# Mutating a minibinder against a GAF domain-containing protein

The surface our binder covers is built from helices of the target, a GAF domain-containing protein. It is largely hydrophobic, with charged and polar side chains alongside. The binder is a 68-residue miniprotein.

Target sequence: MMEHGQHGDFDRLHDMIAGSEDLKGVLDGVAGFAARALSRSTGERIECAVTLRRRRRSATIAGSSDDAVLLDRIEQALGEGPCVEALKVGHSVVLSDASADPCWPRYSESLLQAGCRSAMGVPLTLGDQAGAVLNFLAPVTGAFTRDAIADAEAFADMASRILRLAIRIAGADQLAEVYRRGKTPR

Starting binder: MLKGLVFHVKSKEIALEVYEELKESKEKYGSQFMILPVEGDEFEVFVMADKEIAEDEEKKIKEIIKKQ

No experiment stands behind what follows: structures and binding outcomes are all predictions.

At the start, the binder lays its three-stranded sheet against this surface. Each trial makes two mutations in the binder and compares the result with the working design, the best one so far. Residue numbers refer to the binder unless marked as the target's.

## Trial 1: Ile35Val and Phe46Met

Q: If I introduce valine in place of Ile35 and methionine in place of Phe46, does predicted binding go down?

A: Yes, it drops, and the variant cannot be placed reliably on the target. Ile35, on strand 2, has no lasting contact to lose. Phe46, on strand 3, rests against target Met158, Arg161, Ile162 and Leu165, so trading its flat ring for a flexible chain is the likelier cause. We keep the starting design.

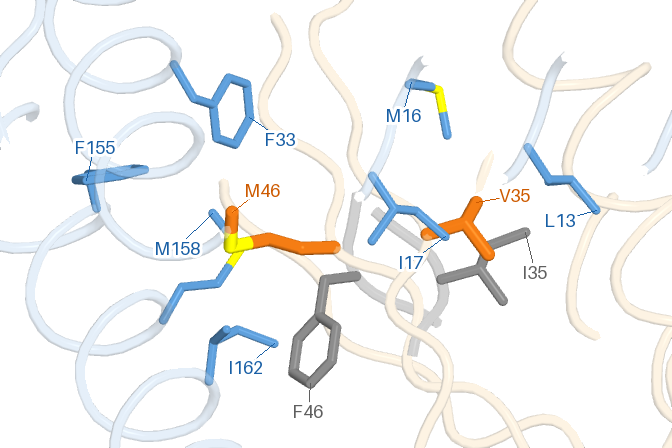
Phe46Met and Ile35Val near target Ile17, Phe33, Met158 and Ile162, with old side chains gray, new ones orange and target residues blue. Throughout, dashed lines are the polar contacts of just the one model drawn; a bond that most other predictions lack is treated as absent in the text.

## Trial 2: Lys23Thr and Phe33Arg

Q: Does threonine in place of Lys23, with arginine in place of Phe33, leave predicted binding better or worse?

A: Worse, with no trustworthy pose. Lys23, on the first helix, makes no steady contact, and the binder's Phe33, on strand 2, only grazes the target's own Phe33. A long, charged arginine may be awkward beside that hydrophobic surface, but the old contacts explain little. Neither mutation stays.

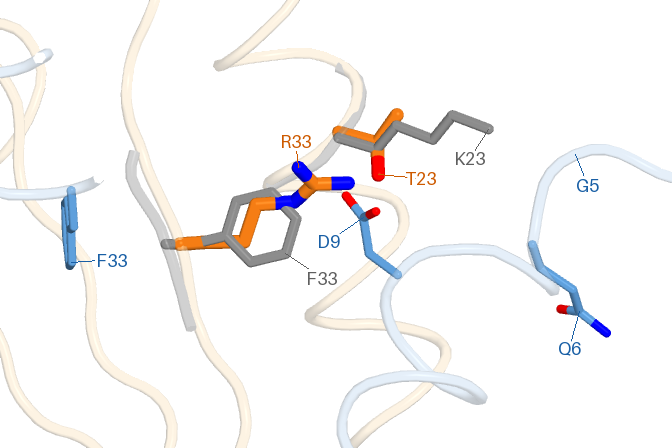
Phe33Arg and Lys23Thr, laid onto the earlier pose, with target Gln6, Asp9 and Phe33.

## Trial 3: Glu39Ala and Phe46Ala

Q: Judge the variant with alanine in place of both Glu39 and Phe46: does predicted binding drop?

A: Yes, it drops, and the pose is uncertain. Glu39, on strand 2, has no regular target partner. Alanine at 46 removes the whole ring, probably leaving a gap over target Met158 and Ile162. The starting design stands.

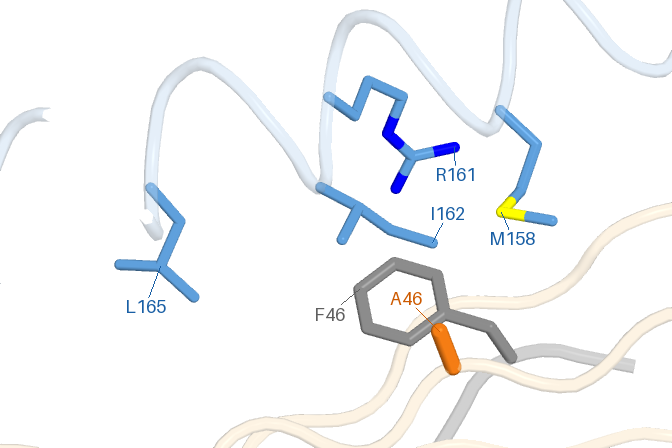
Phe46Ala beside target Met158, Arg161, Ile162 and Leu165.

## Trial 4: Ala15Leu and Phe46Tyr

Q: Do leucine in place of Ala15 and tyrosine in place of Phe46 improve, impair or maintain binding?

A: They are predicted to improve it. Leu15 reaches from the first helix to target Leu13, where alanine made no steady contact. Tyr46 keeps a ring against target Met158 and Ile162 and picks up target Phe33, though target Arg161 and Leu165 slip from its contacts.

Along the helix, Leu16 now meets target Asp9 and Tyr19 meets target Leu13, while Lys23 comes near the like-charged target Arg12. The added packing plausibly outweighs that repulsion, but we cannot divide the credit between the mutations. Both enter the working design.

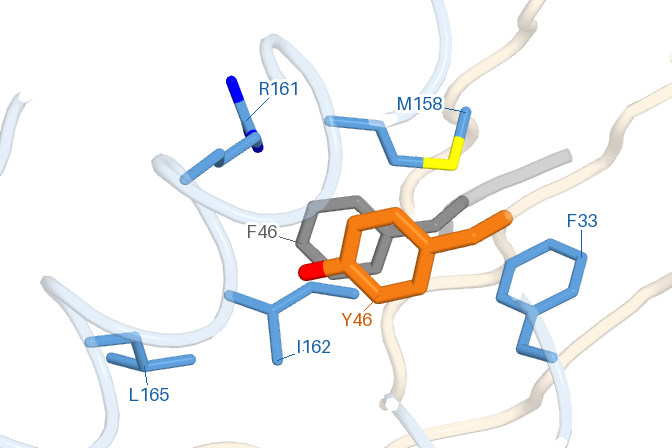
Phe46Tyr among target Phe33, Met158, Arg161, Ile162 and Leu165.

## Trial 5: Tyr46Glu and Asp50Glu

Q: If I put glutamate in place of both Tyr46 and Asp50, does predicted binding go down?

A: Yes, steeply, and no dependable pose emerges. Glu46 would bring a charge to the greasy patch of target Phe33, Met158 and Ile162, where shedding water is costly. Further along strand 3, Asp50 forms a salt bridge with target Arg40, which a longer side chain might disturb. We discard both.

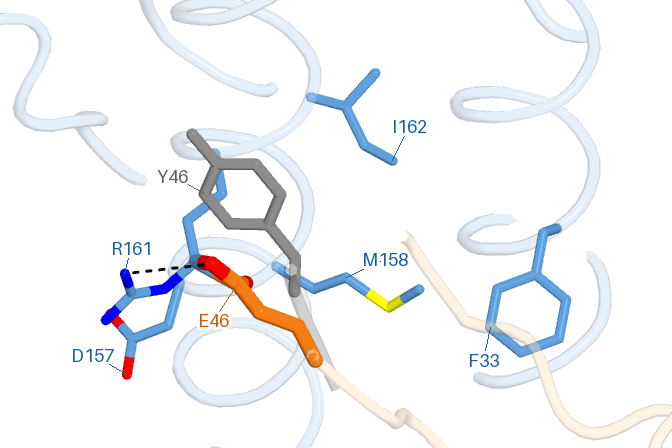
Tyr46Glu near target Phe33, Asp157, Met158, Arg161 and Ile162.

## Trial 6: Leu16Val and Tyr46Met

Q: With valine in place of Leu16 and methionine in place of Tyr46, is predicted binding better or worse?

A: Much worse, and the placement is unreliable. Leu16 lies against target Asp9 and Phe10; valine is shorter and less comfortable in a helix. Methionine at 46 has now accompanied a loss with two different partners, suggesting that this spot needs a ring as well as hydrophobicity. The working design is unchanged.

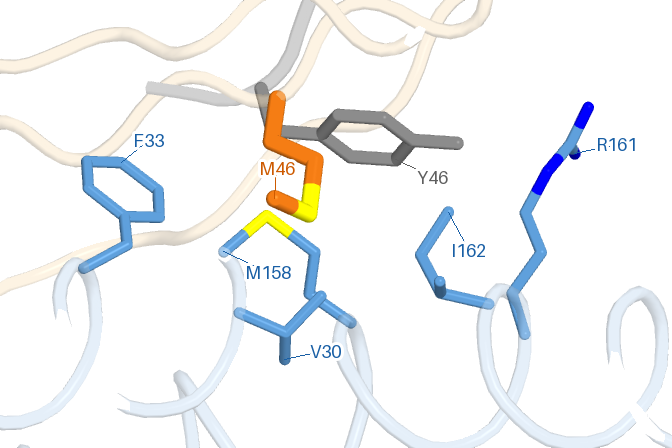
Tyr46Met near target Val30, Phe33, Met158 and Ile162.

## Trial 7: Leu2Phe and Met34Leu

Q: Judge phenylalanine in place of Leu2 with leucine in place of Met34: does predicted binding drop?

A: Yes, sharply, leaving no credible pose. Leu2, on strand 1, nestles against target Ala37, Ser41 and Asp151, with a backbone hydrogen bond to that aspartate. Met34, on strand 2, sits among target Ala18, Val26, Gly29, Val30, Phe33 and Ile162. Both replacements are hydrophobic, so shape is the suspect: a ring may crowd the first site, and a branched chain the second. Neither is kept.

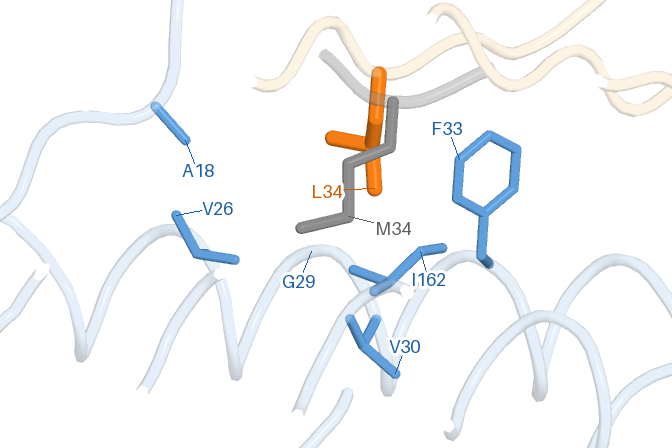
Met34Leu among target Ala18, Val26, Gly29, Val30, Phe33 and Ile162.

## Trial 8: Leu16Gln and Met34Glu

Q: Would you expect glutamine in place of Leu16 and glutamate in place of Met34 to improve, impair or maintain binding?

A: They likely impair it severely, and the pose is in doubt. Glutamate would put a charge in the nonpolar pocket that Met34 fills, while glutamine offers target Phe10 a more polar neighbor than leucine. Either could contribute, and we drop both.

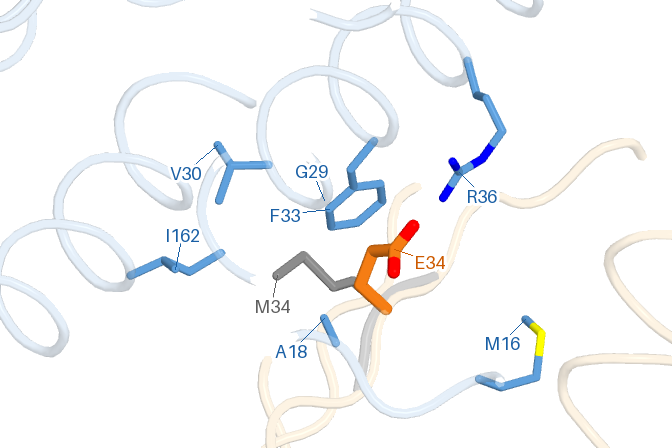
Met34Glu, laid onto the earlier pose, near target Gly29, Val30, Phe33 and Ile162.

## Trial 9: Leu15Met and Phe33Ala

Q: If I introduce methionine in place of Leu15 and alanine in place of Phe33, does predicted binding go down?

A: No, it goes up a great deal. Met15 touches target Leu13 just as leucine did, and Ala33 retains the backbone hydrogen bond to target Arg36, which needs no particular side chain. Lys26 is no longer close to that arginine, removing a like-charge pairing.

Perhaps shedding a bulky ring lets the binder settle more comfortably, but such similar contacts do not account for so large a gain. Both mutations join the working design.

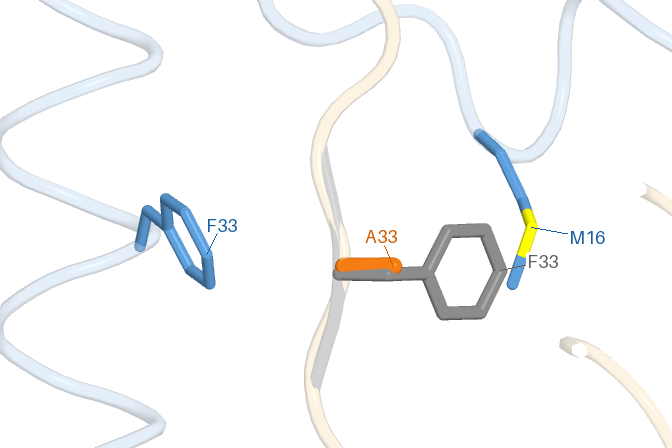
Phe33Ala beside target Met16 and Phe33.

## Trial 10: Phe43Trp and Val47Leu

Q: Does tryptophan in place of Phe43, with leucine in place of Val47, leave predicted binding better or worse?

A: Worse. On strand 3, Phe43 only brushes target Leu13, whereas tryptophan packs against target Phe10. Leu47, like valine, hardly reaches target Phe33 and Met158. Elsewhere Met1 gains target Ala150, and Met48 loses target Ala37. The larger side chains may disturb the sheet's fit, though the contacts give no clear cause. We keep neither.

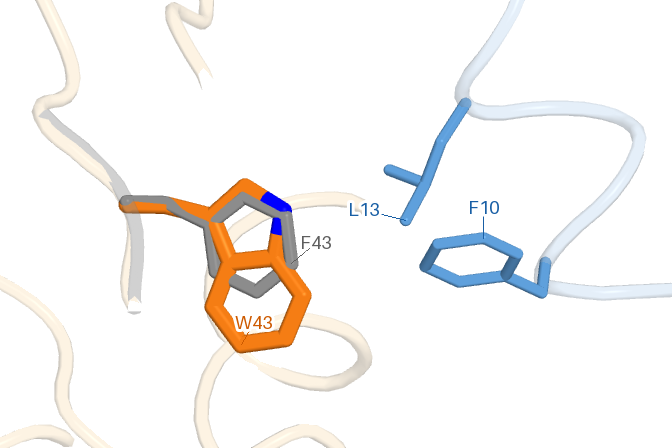
Phe43Trp beside target Phe10 and Leu13.

## Trial 11: Leu2Ser and Ala33Leu

Q: Judge serine in place of Leu2 with leucine in place of Ala33: does predicted binding drop?

A: Yes, it drops heavily, with no reliable pose. Serine could still make the backbone bond to target Asp151, but is too small to reproduce leucine's packing against target Ala37 and Ser41. Leucine also returns bulk to position 33. Both are plausible costs, and both mutations are set aside.

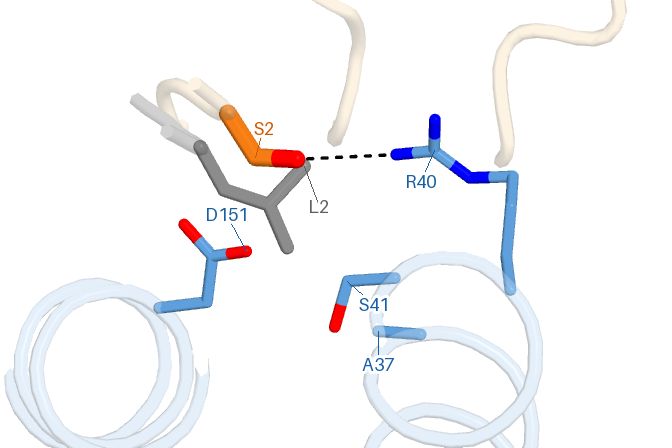
Leu2Ser near target Ala37, Arg40, Ser41 and Asp151.

## Trial 12: Lys12Glu and Pro37Lys

Q: Do glutamate in place of Lys12 and lysine in place of Pro37 improve, impair or maintain binding?

A: They likely improve it. On strand 2, Lys37 preserves proline's contact with target Ile17 and adds a backbone hydrogen bond to target Ser20. Proline lacks a backbone NH, so replacing it may free the strand to make this bond.

On the first helix, Glu12 gives up lysine's contact with target Phe10. Met48 gains target Ala154, but Leu16 leaves target Asp9, Leu36 leaves target Val26, and Glu20 loses its salt bridge with target Arg12. The new bond is an appealing explanation, though it is not tested alone. We carry both mutations forward.

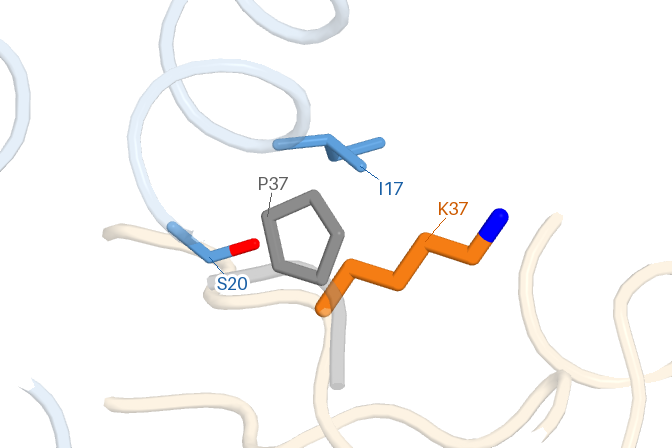
Pro37Lys beside target Ile17 and Ser20.

## Trial 13: Gln32Thr and Ala33Phe

Q: If I introduce threonine in place of Gln32 and phenylalanine in place of Ala33, does predicted binding go down?

A: Yes, it drops. Thr32, on strand 2, still packs against target Phe33 and Arg36 but loses glutamine's hydrogen bond to the arginine, probably for lack of reach. The restored ring at 33 keeps the backbone bond and touches target Met16.

Lys37 gains backbone-to-backbone bonds with target Ala18 and Ser20, and Met1 reaches target Ala150, yet Lys37 loses target Ile17 and Leu36 loses target Leu165. New contacts need not make a better design, and we keep neither mutation.

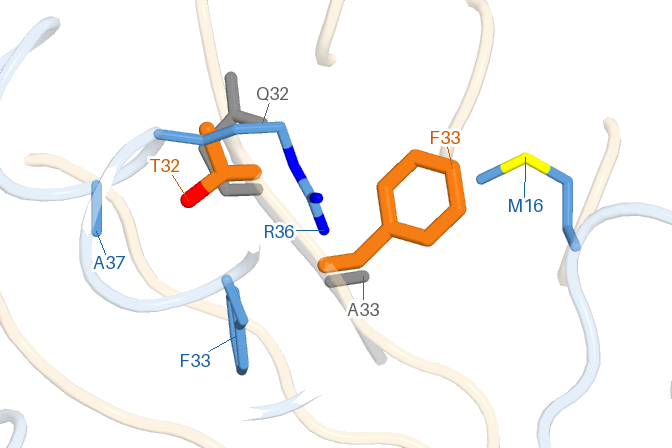
Gln32Thr and Ala33Phe near target Met16, Phe33, Arg36 and Ala37.

## Trial 14: Gln32Thr and Leu36Tyr

Q: With threonine in place of Gln32 and tyrosine in place of Leu36, is predicted binding better or worse?

A: Far worse, and the pose cannot be trusted. Threonine again puts the hydrogen bond to target Arg36 at risk. The binder's Leu36, on strand 2, fits against target Ser20 and Leu165, where tyrosine may be too large. The working design stays.

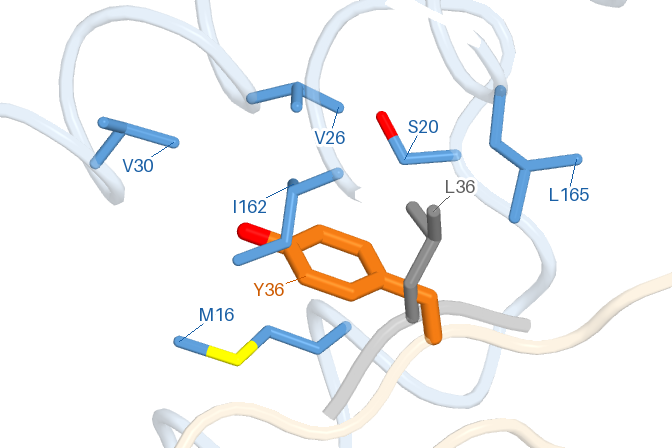
Leu36Tyr near target Ser20, Val26, Ile162 and Leu165.

## Trial 15: Gly4Pro and Leu36Tyr

Q: Judge proline in place of Gly4 with tyrosine in place of Leu36: does predicted binding drop?

A: Yes, greatly. Gly4 scarcely meets target Met158, while Pro4 packs against it and target Ala154. Tyr36 leaves target Ser20 and touches target Val26, Leu165, Ala166 and Ile169. However, Met1 loses target Asp147, and Met48 loses target Ala37 and Ala154. Proline may distort strand 1, or tyrosine may prop the sheet out of position. Both are rejected.

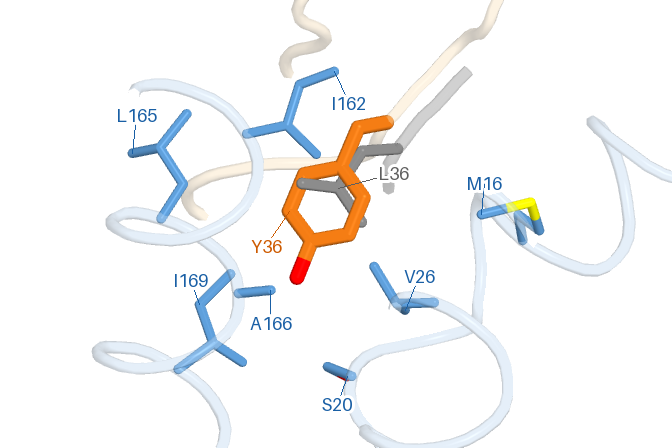
Leu36Tyr among target Ser20, Val26, Leu165, Ala166 and Ile169.

## Trial 16: Met1Gly and Tyr19Phe

Q: Would you expect glycine in place of Met1 and phenylalanine in place of Tyr19 to improve, impair or maintain binding?

A: They likely impair it badly. At the binder's tip, glycine loses methionine's packing on target Asp147 and only skims target Asp151. Phe19 lies against target Arg12, Leu13 and Met16, but lacks the hydroxyl for tyrosine's hydrogen bond to the backbone of target Phe10.

The binder shifts: Lys37 loses target Ile17, Met48 loses target Ala154, and the salt bridge from Glu44 to target Arg161 breaks. The original residues may help hold the pose, so we retain them.

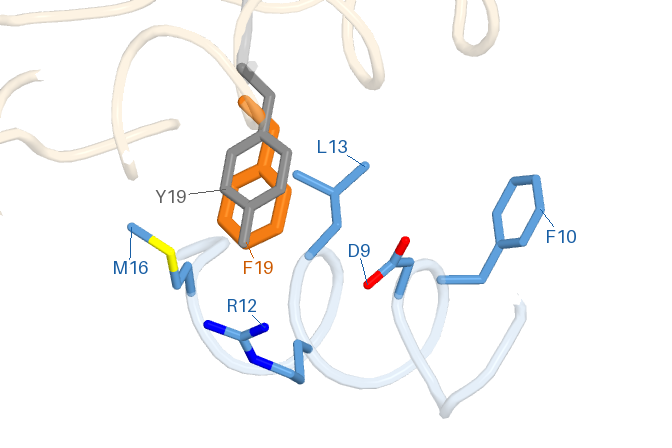
Tyr19Phe near target Phe10, Arg12, Leu13 and Met16.

## Trial 17: Met34Phe and Leu36Tyr

Q: If I introduce phenylalanine in place of Met34 and tyrosine in place of Leu36, does predicted binding go down?

A: Yes, by a wide margin, with no convincing pose. Met34 fits against target Val26, Gly29, Val30, Phe33 and Ile162, and Leu36 against target Ser20 and Leu165. Two rigid rings on the same face of the strand probably overfill this space. Neither is adopted.

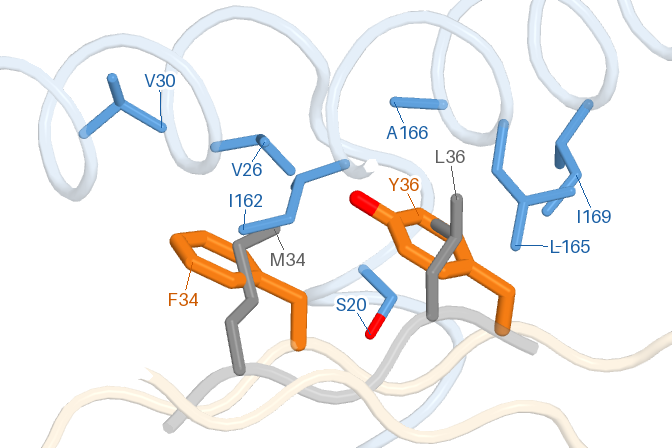
Met34Phe and Leu36Tyr near target Val26, Val30, Ile162 and Leu165.

## The resulting design

The best design comes from trial 12 and carries Glu12, Met15, Ala33, Lys37 and Tyr46. Its modelled interface is confident, and it is predicted to bind far better than the start.

Final binder: MLKGLVFHVKSEEIMLEVYEELKESKEKYGSQAMILKVEGDEFEVYVMADKEIAEDEEKKIKEIIKKQ

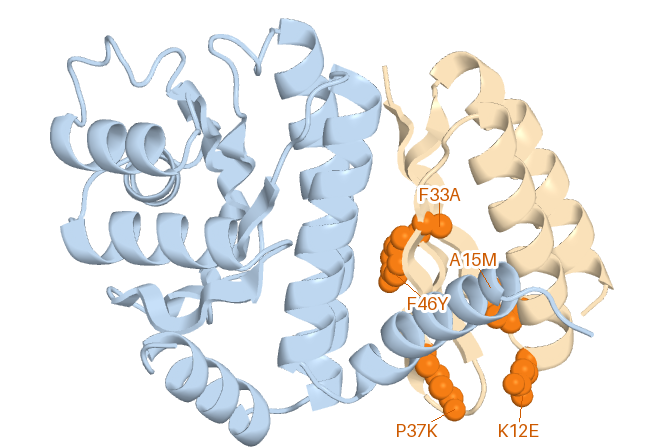
The final complex, with the target pale blue, the binder pale orange and side chains that differ from the start as orange spheres.

## What this target wants

Because the mutations come in pairs, preferences at single positions are inferences. The predictions favor a well-fitted hydrophobic center: an aromatic ring at 46 over target Met158 and Ile162, flexible methionine at 34 beside target Gly29 and Val30, and leucine at 36 against target Leu165. Leu2 packs against target Ala37, and Met48, never mutated, covers target Phe33 and Phe155. Position 33 appears to suit a small side chain, and the gains also bring a longer nonpolar residue to 15.

Around this center, the favored design makes hydrogen bonds from Tyr19 to the backbone of target Phe10, from Gln32 to target Arg36, and from the backbones of Leu2, Ala33 and Lys37 to target Asp151, Arg36 and Ser20. Glu44 and Asp50 form salt bridges with target Arg161 and Arg40.

The predictions argue against charge at 34 or 46, losing the ring at 46, reshaping Leu2 or Met34, adding bulk at 33 or 36, and trimming the hydrogen-bonding side chains at 19 and 32.